Client: What is the target, and where does the binder sit on it?

Consultant: It is RelE from Bacteroidota, the mRNA-cleaving toxin of the RelBE toxin-antitoxin system. The modelled site covers a strand near its N-terminus and the helices that follow. Every structure and binding verdict here comes from computation, not experiment.

Client: The target's sequence is: MSFEIFTIPPFDKQLKALSKMYSSIKRDYDELLTELETDPLIGVAIGNQCRKLRMKISSKNKGKSGGGRVIAYVAISKNSVYLLAIYDKSEKETVSEKEISALLKFIED

The starting nanobody is: QVQLQESGGGLVQPGGSLRLSCAASGSISSFNEMGWYRQPPGKQREWVATILQDGVTLYADSVKGRFAISRDNAKNTVYLQMNDLKPEDTAVYYCNARRGISYSWGQGTQVTVSS

Computed backbone of the complex, before any changes:
Amino acid sequence: MSFEIFTIPPFDKQLKALSKMYSSIKRDYDELLTELETDPLIGVAIGNQCRKLRMKISSKNKGKSGGGRVIAYVAISKNSVYLLAIYDKSEKETVSEKEISALLKFIED
Amino acid sequence: QVQLQESGGGLVQPGGSLRLSCAASGSISSFNEMGWYRQPPGKQREWVATILQDGVTLYADSVKGRFAISRDNAKNTVYLQMNDLKPEDTAVYYCNARRGISYSWGQGTQVTVSS
């Protein structure tokens, strides 16, 4: 049974910002979507049904640390994944519980 | 399965303009994204532009400032306005759409930029 992947407006803004910084972002994002198609539970659980996923940033220098991170809310019972945030790890370590709570409000209605 | 049909390709001189259209067989307001890719002669297909469901647009560096993606939900059509065309823009242009994890692709339309 397949599942759906949704995004929320804050995620879309972050995706646009990354695409302006790194030429590979759309390709890297598409590869992540393909990964989620096969396993919506990739990454590390971080509470509130959310997971933190790694995404490469192919146009970034390979000798540099980090890549992208994606925060996803996984509603298994609804066969749905919501992508909440996407960011460059070198610019942001993680997303706080308070931030996650605010992002989840975009889904509730 | 939604069907996509591109049109508007053709032969144009450098510096010219073309507008590509991608007509969908169903409502495009339900797609998470729609976009344009191109395959230059002898090269791999490459991304050109994307319009997200909320209207956010993304562009490849090679086309920023020259190409504009837009949509008309009433006509179930996505457009690619291509200005200041260059020989390197010569390619078959493909429209695509994603809903959930499913991608649909058009058959492509040829754009040739030659003097």

Consultant: Numbering runs sequentially along each chain, without an antibody scheme. Each variant edits the current lead, initially this nanobody, and is compared with it.

Client: The binder's Glu33, in CDR1, forms a salt bridge with the target's Lys26 and sits near its Asp30. If you tried glutamate 33 to leucine, what would you anticipate?

Consultant: A large decline in predicted binding. No reliable pose emerges. Leucine removes the like charge beside Asp30, but the lost salt bridge probably matters more.

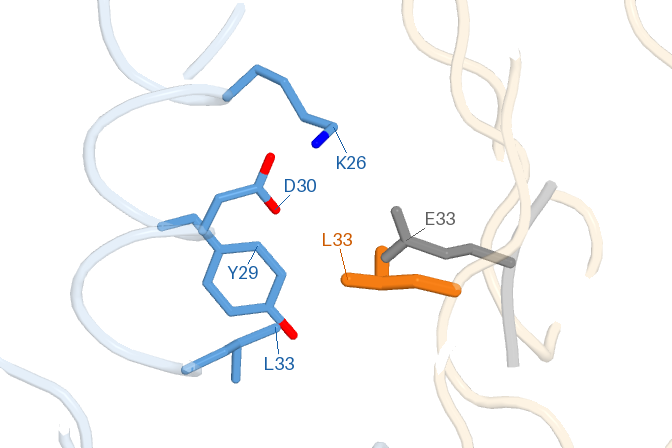
Glutamate 33 to leucine near the target's Lys26 and Asp30, with the old side chain gray, the new one orange and target residues blue. In every panel, a dashed line is a polar contact in that particular model; the text goes by what most predictions agree on, which may be fewer bonds.

Client: Gly100, in CDR3, only grazes the target's Glu4 and Ile5. Tell me whether glycine 100 to serine leaves predicted binding better or worse.

Consultant: Better, and this becomes the current lead. Serine hydrogen-bonds to the target's backbone at Phe3 and Ile5 and packs against Glu4. That plausibly secures the loop, although the binder's Ile101 loses contact with Ile5.

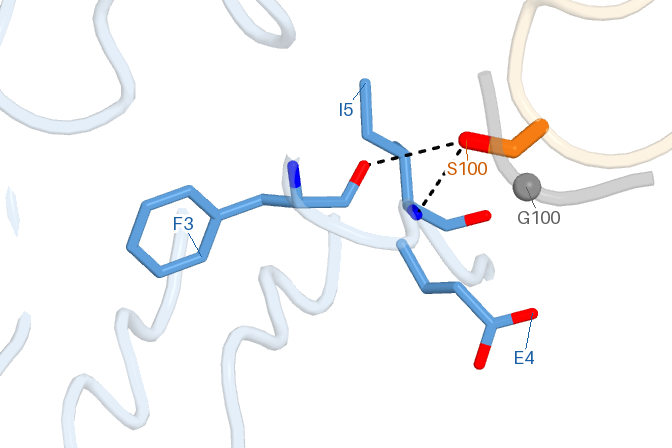
Glycine 100 to serine beside the target's Phe3, Glu4 and Ile5.

Client: Assess whether glutamate 33 to aspartate, at the bridge to the target's Lys26, is likely to gain or lose affinity.

Consultant: Likely to lose a great deal. Aspartate keeps the charge but makes no lasting target contact. One carbon shorter, it apparently cannot reach the lysine.

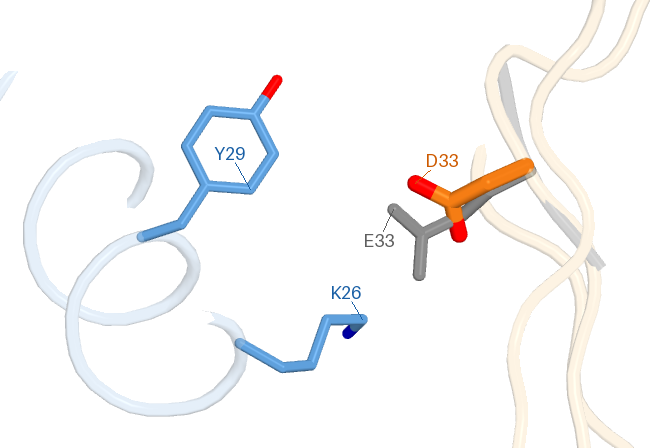
Glutamate 33 to aspartate near the target's Lys26 and Tyr29.

Client: Leu52, in CDR2, rests against the target's Asp12. Would leucine 52 to lysine be expected to bind better or worse than the current lead?

Consultant: Far worse, by prediction. Lysine keeps the packing and adds a salt bridge to Asp12, which the binder's Val56 now touches too. The contacts don't explain the loss; perhaps partly burying a charge costs more than the bridge repays.

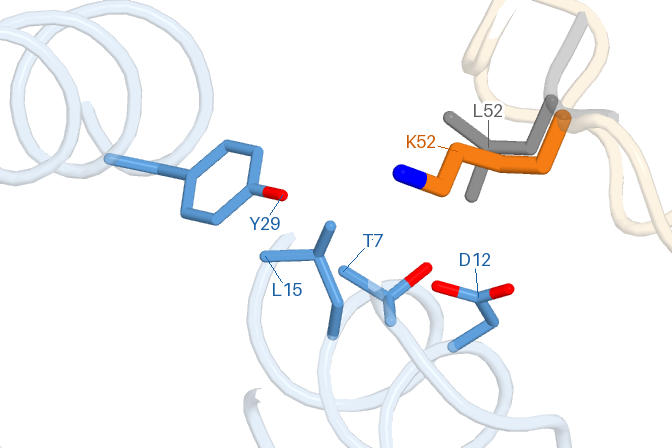
Leucine 52 to lysine among the target's Asp12, Leu15 and Tyr29.

Client: Take glutamate 33 to aspartate, threonine 50 to glycine, leucine 52 to phenylalanine and arginine 98 to methionine together. Glu33 and Thr50 contact the target's Lys26, Leu52 its Asp12, and Arg98 its Leu33. What would you anticipate?

Consultant: A steep predicted decline, with no trustworthy placement of the binder. Aspartate 33 is damaging alone and could account for it, so the other edits cannot be judged.

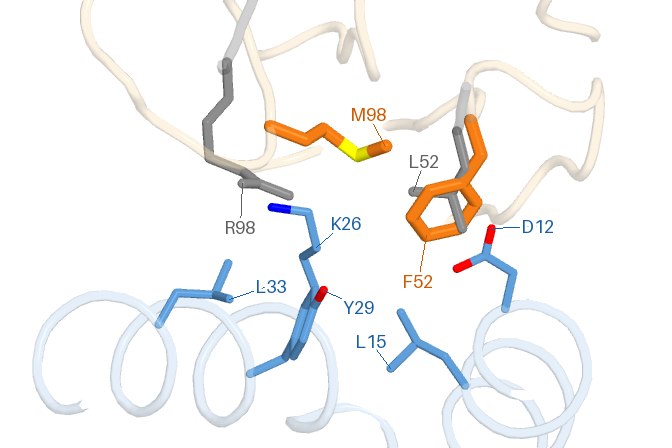
Arginine 98 to methionine and leucine 52 to phenylalanine, laid onto the earlier pose near the target's Asp12, Leu15 and Leu33.

Client: Tell me how glutamate 33 to methionine, replacing the partner of the target's Lys26, affects predicted binding.

Consultant: It is much worse, and the model cannot settle on a pose. Methionine is long and flexible but uncharged, suggesting that reach alone is insufficient.

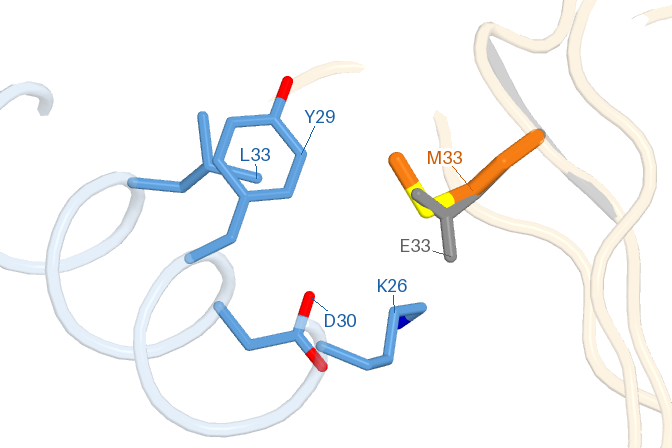
Glutamate 33 to methionine, laid onto the earlier pose near the target's Lys26 and Asp30.

Client: Assess valine 56 to aspartate, arginine 98 to tyrosine, serine 100 to leucine and isoleucine 101 to aspartate together. On the target, Val56 touches Lys16, Arg98 touches Leu33, Ser100 bonds to the Phe3 and Ile5 backbone, and Ile101 touches Leu33 and Glu37.

Consultant: Likely to lose affinity heavily, with no dependable pose. Leucine lacks serine's hydroxyl, and aspartate 101 would bring a negative charge toward Glu37. Either could hurt, but this variant isolates neither.

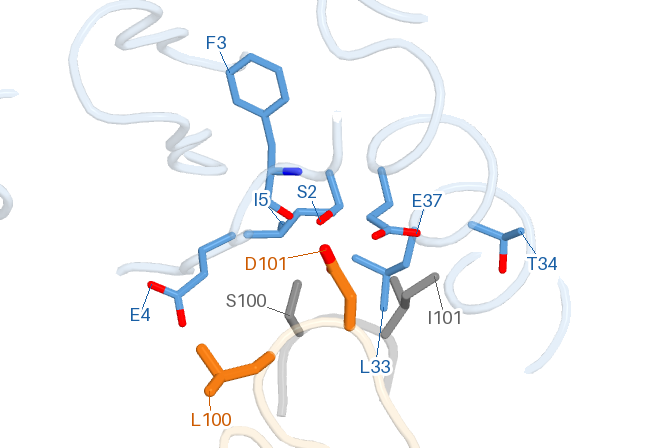
Isoleucine 101 to aspartate and serine 100 to leucine, laid onto the earlier pose near the target's Phe3, Ile5 and Glu37.

Client: Consider aspartate 54 to asparagine, arginine 99 to lysine, serine 100 to glycine and tyrosine 103 to glutamate. On the target, Asp54 lies against Asp12, Arg99 bridges to Glu4, Ser100 bonds to the backbone, and Tyr103 hydrogen-bonds to Asp30. Would the prediction be better or worse?

Consultant: Far worse, and the binder's position is uncertain. Glycine undoes the earlier gain, while glutamate 103 would face Asp30 with a like charge. Both are suspects only.

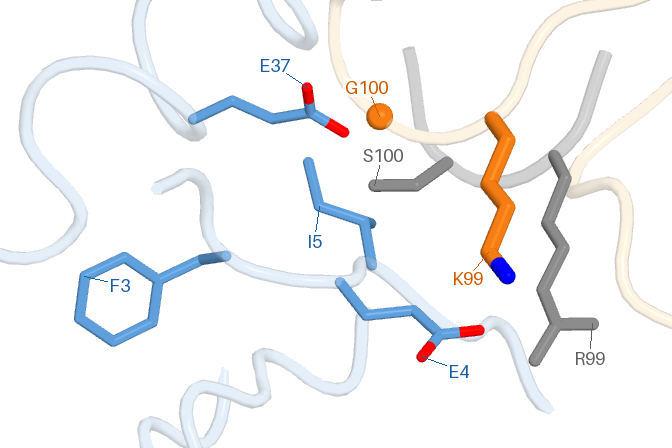
Serine 100 to glycine and arginine 99 to lysine near the target's Phe3, Glu4 and Ile5.

Client: What would you anticipate from glutamate 33 to aspartate, leucine 58 to tryptophan, arginine 99 to tryptophan and isoleucine 101 to methionine? On the target, Glu33 pairs with Lys26, Leu58 touches Leu15 and Lys16, Arg99 pairs with Glu4, and Ile101 touches Leu33 and Glu37.

Consultant: A large predicted decline, without a convincing complex. The tryptophans might crowd the interface, but aspartate 33 again obscures their effect.

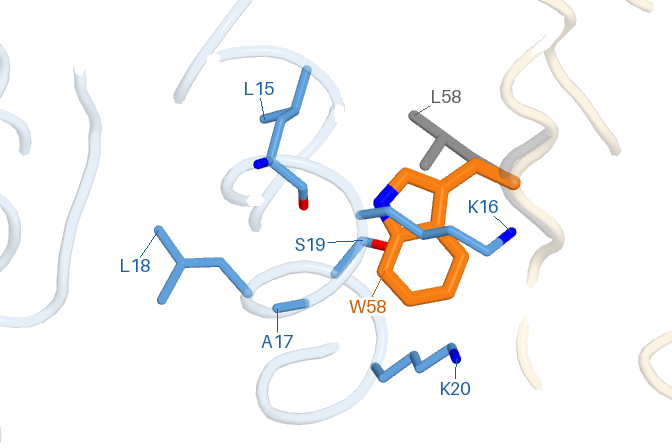
Leucine 58 to tryptophan, laid onto the earlier pose near the target's Leu15, Lys16 and Ser19.

Client: Tell me whether glutamate 33 to tryptophan, opposite the target's Lys26, leaves predicted binding better or worse.

Consultant: Much worse, with no credible pose. An aromatic ring can attract a lysine's charge, but here it seems a poor substitute for a carboxylate.

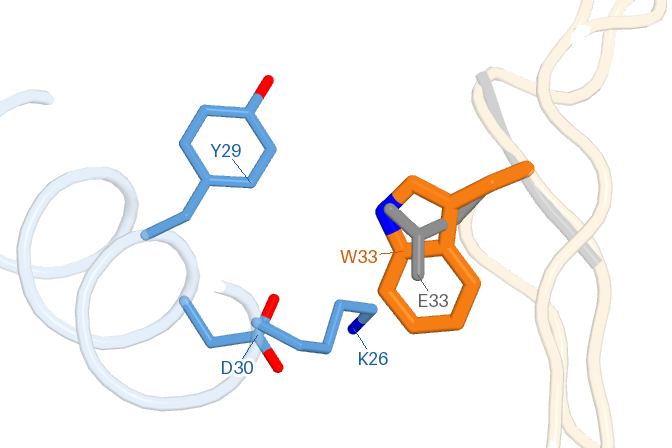
Glutamate 33 to tryptophan, laid onto the earlier pose near the target's Lys26, Tyr29 and Asp30.

Client: Val56, in CDR2, leans on the target's Lys16. Assess valine 56 to aspartate alone.

Consultant: Likely to lose much of its affinity; the docking is unreliable. Valine probably suits the lysine's hydrocarbon stem, whereas aspartate adds a charge near the target's Asp12. This edit could also explain the loss in the earlier combination containing it.

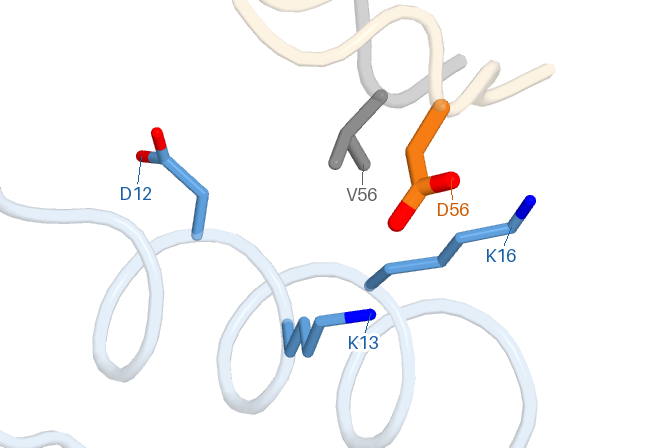
Valine 56 to aspartate near the target's Asp12, Lys13 and Lys16.

Client: Would glutamate 33 to lysine, reversing the charge near the target's Lys26 and Asp30, be expected to bind better or worse?

Consultant: Far worse in the model, with no secure pose. Any attraction to Asp30 seems outweighed by turning the Lys26 bridge into a repulsion.

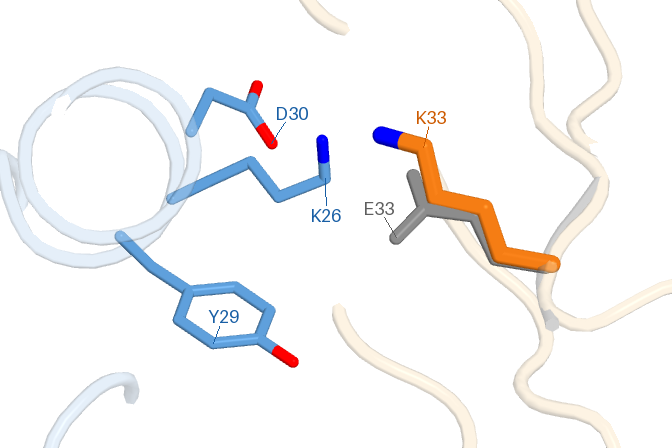
Glutamate 33 to lysine, laid onto the earlier pose near the target's Lys26 and Asp30.

Client: If you tried leucine 52 to valine, where leucine meets the target's Asp12, what would you anticipate?

Consultant: A large predicted decline. Valine still touches Asp12, but the binder shifts and its framework Tyr37 loses a hydrogen bond to the target's Lys26. Together with the lysine result, this suggests the position needs nonpolar bulk.

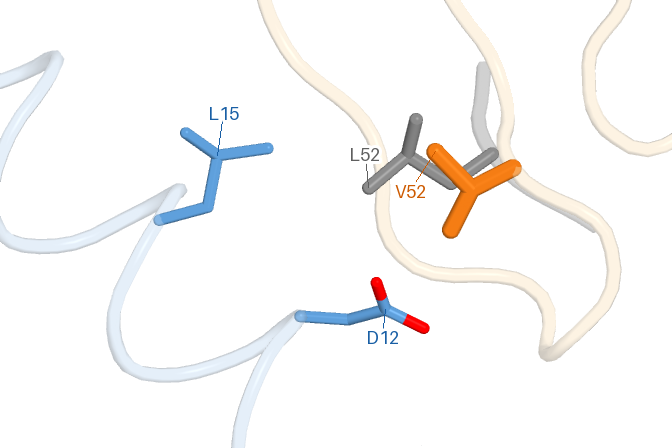
Leucine 52 to valine beside the target's Asp12 and Leu15.

Client: Asp54, in CDR2, presses against the target's similarly charged Asp12. Tell me whether aspartate 54 to serine leaves predicted binding better or worse.

Consultant: Better, making it the current lead. Serine hydrogen-bonds to Asp12 and packs against both it and the target's Pro9, while the binder's Val56 gains contact with Asp12. Relief of charge repulsion is the likely reason.

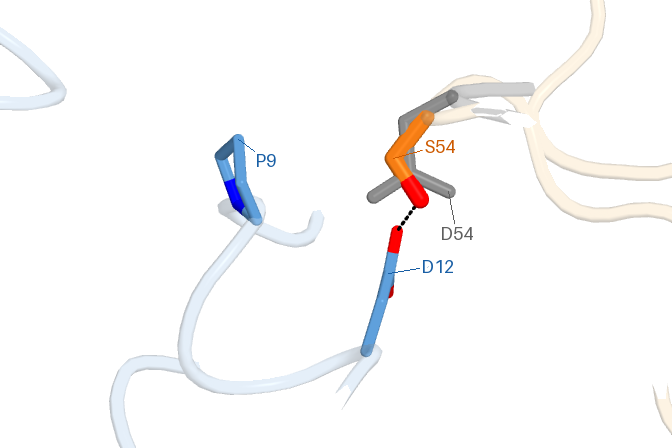
Aspartate 54 to serine beside the target's Pro9 and Asp12.

Client: Arg99, in CDR3, forms a salt bridge with the target's Glu4. Assess arginine 99 to lysine alone.

Consultant: Predicted affinity holds about level, so the current lead stays. Lysine only brushes Glu4, suggesting that this bridge contributes little.

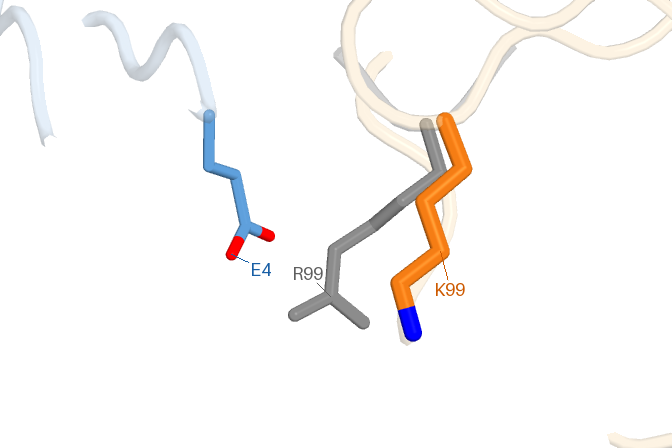
Arginine 99 to lysine near the target's Glu4.

Client: Ser102, in CDR3, has no consistent target contact. Would serine 102 to arginine be expected to bind better or worse?

Consultant: Neither; the prediction is about the same, and the edit is not kept. Arginine just skims the target's Ser2 and probably stays mostly in solvent.

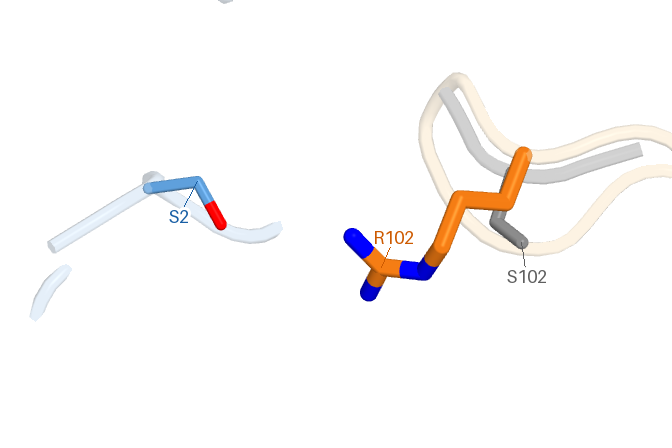
Serine 102 to arginine near the target's Ser2.

Client: Combine phenylalanine 31 to isoleucine, leucine 52 to phenylalanine, glutamine 53 to arginine and arginine 99 to lysine. Phe31 and Gln53 make no regular contact, Leu52 touches the target's Asp12, and Arg99 bridges to its Glu4. What would you anticipate?

Consultant: A predicted improvement, and all four edits enter the current lead. Phe52 covers the target's Leu15 as well as Asp12. Lys99 packs and pairs with Glu4 and makes a backbone hydrogen bond to the target's Ile5. Ile31 has no steady contact, and Arg53 grazes the target's Phe6 and Thr7, but the binder's unchanged Asn32 now packs on Phe6 and hydrogen-bonds to Thr7. The larger ring at 52 fits a preference for nonpolar bulk, though no single edit can take the credit.

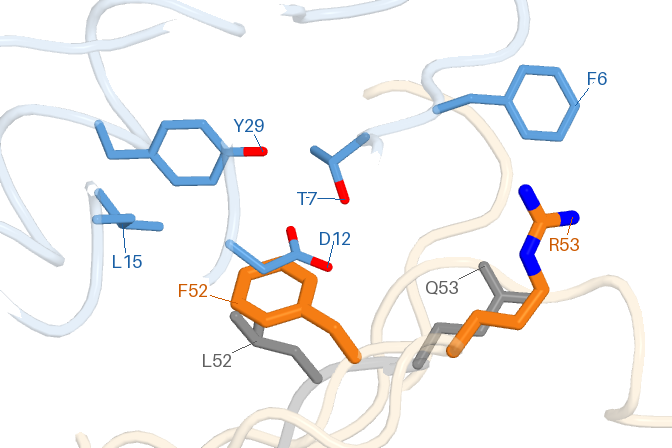
Leucine 52 to phenylalanine and glutamine 53 to arginine near the target's Phe6, Thr7, Asp12 and Leu15.

Client: Lys99 now engages the target's Glu4 and Ile5. Tell me whether lysine 99 to arginine leaves predicted binding better or worse.

Consultant: Neither; it looks about equal, so lysine stays. Arginine loses the Glu4 contacts but keeps the backbone bond to Ile5. The earlier gain therefore probably doesn't depend on lysine.

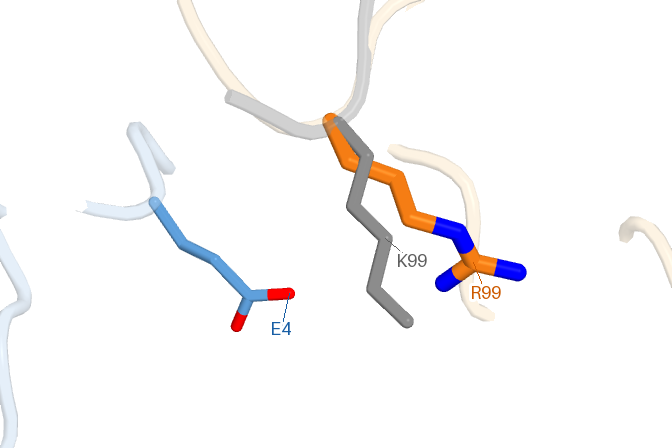
Lysine 99 to arginine near the target's Glu4.

Client: Ser54 touches the target's Pro9 and hydrogen-bonds to its Asp12. Assess serine 54 to methionine.

Consultant: Affinity probably holds, and serine stays. Methionine keeps the Pro9 contact without the hydrogen bond. The binder's Arg98 and Ile101 gain contacts with the target's Ile5 and Phe3 respectively, while its Thr57 loses a hydrogen bond to Lys16 and its Lys99 releases Glu4. Shedding the negative charge at 54 seems to matter more than serine's hydroxyl.

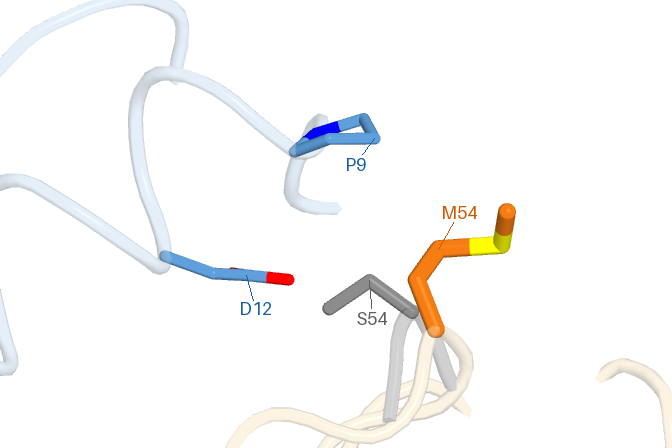
Serine 54 to methionine beside the target's Pro9 and Asp12.

Client: Which design is best overall?

Consultant: The one carrying Ile31, Phe52, Arg53, Ser54, Lys99 and Ser100. Its predicted binding is far better than the start's, and its interface is modelled with confidence.

Its sequence is: QVQLQESGGGLVQPGGSLRLSCAASGSISSINEMGWYRQPPGKQREWVATIFRSGVTLYADSVKGRFAISRDNAKNTVYLQMNDLKPEDTAVYYCNARKSISYSWGQGTQVTVSS

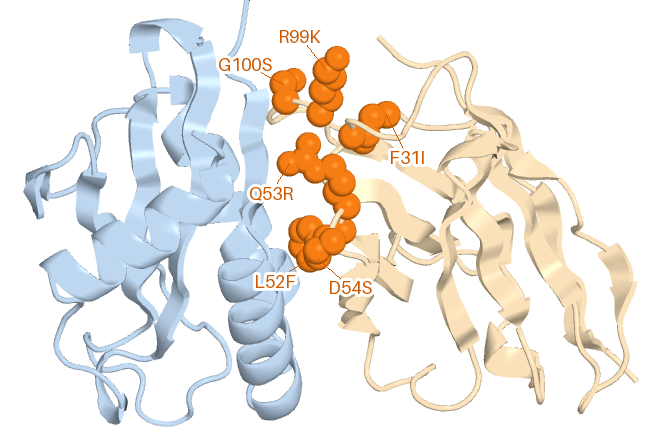
The whole final complex, with the target pale blue, the binder pale orange and side chains that differ from the start as orange spheres.

Client: So what does this target want from a binder?

Consultant: The predictions favor glutamate at binder position 33, with both the charge and the reach to meet the target's Lys26. The binder's Tyr37, Trp47, Thr50 and Tyr103 also contact that lysine, and its Arg98 pairs with Asp30 nearby.

Against the target's Asp12, Leu15 and Lys16, they favor a bulky nonpolar residue at 52 and an uncharged one at 54, with Val56 and Leu58 supplying packing. Along the target's N-terminal strand, they favor serine over glycine at 100; in the best design it hydrogen-bonds to the target's Ser2. Lysine or arginine serves at 99, while the binder's Asn32 adds hydrogen bonds and its Ile101 adds packing.

They argue against replacing Glu33, even with aspartate, against lysine or the smaller valine at 52, and against aspartate at 54 or 56.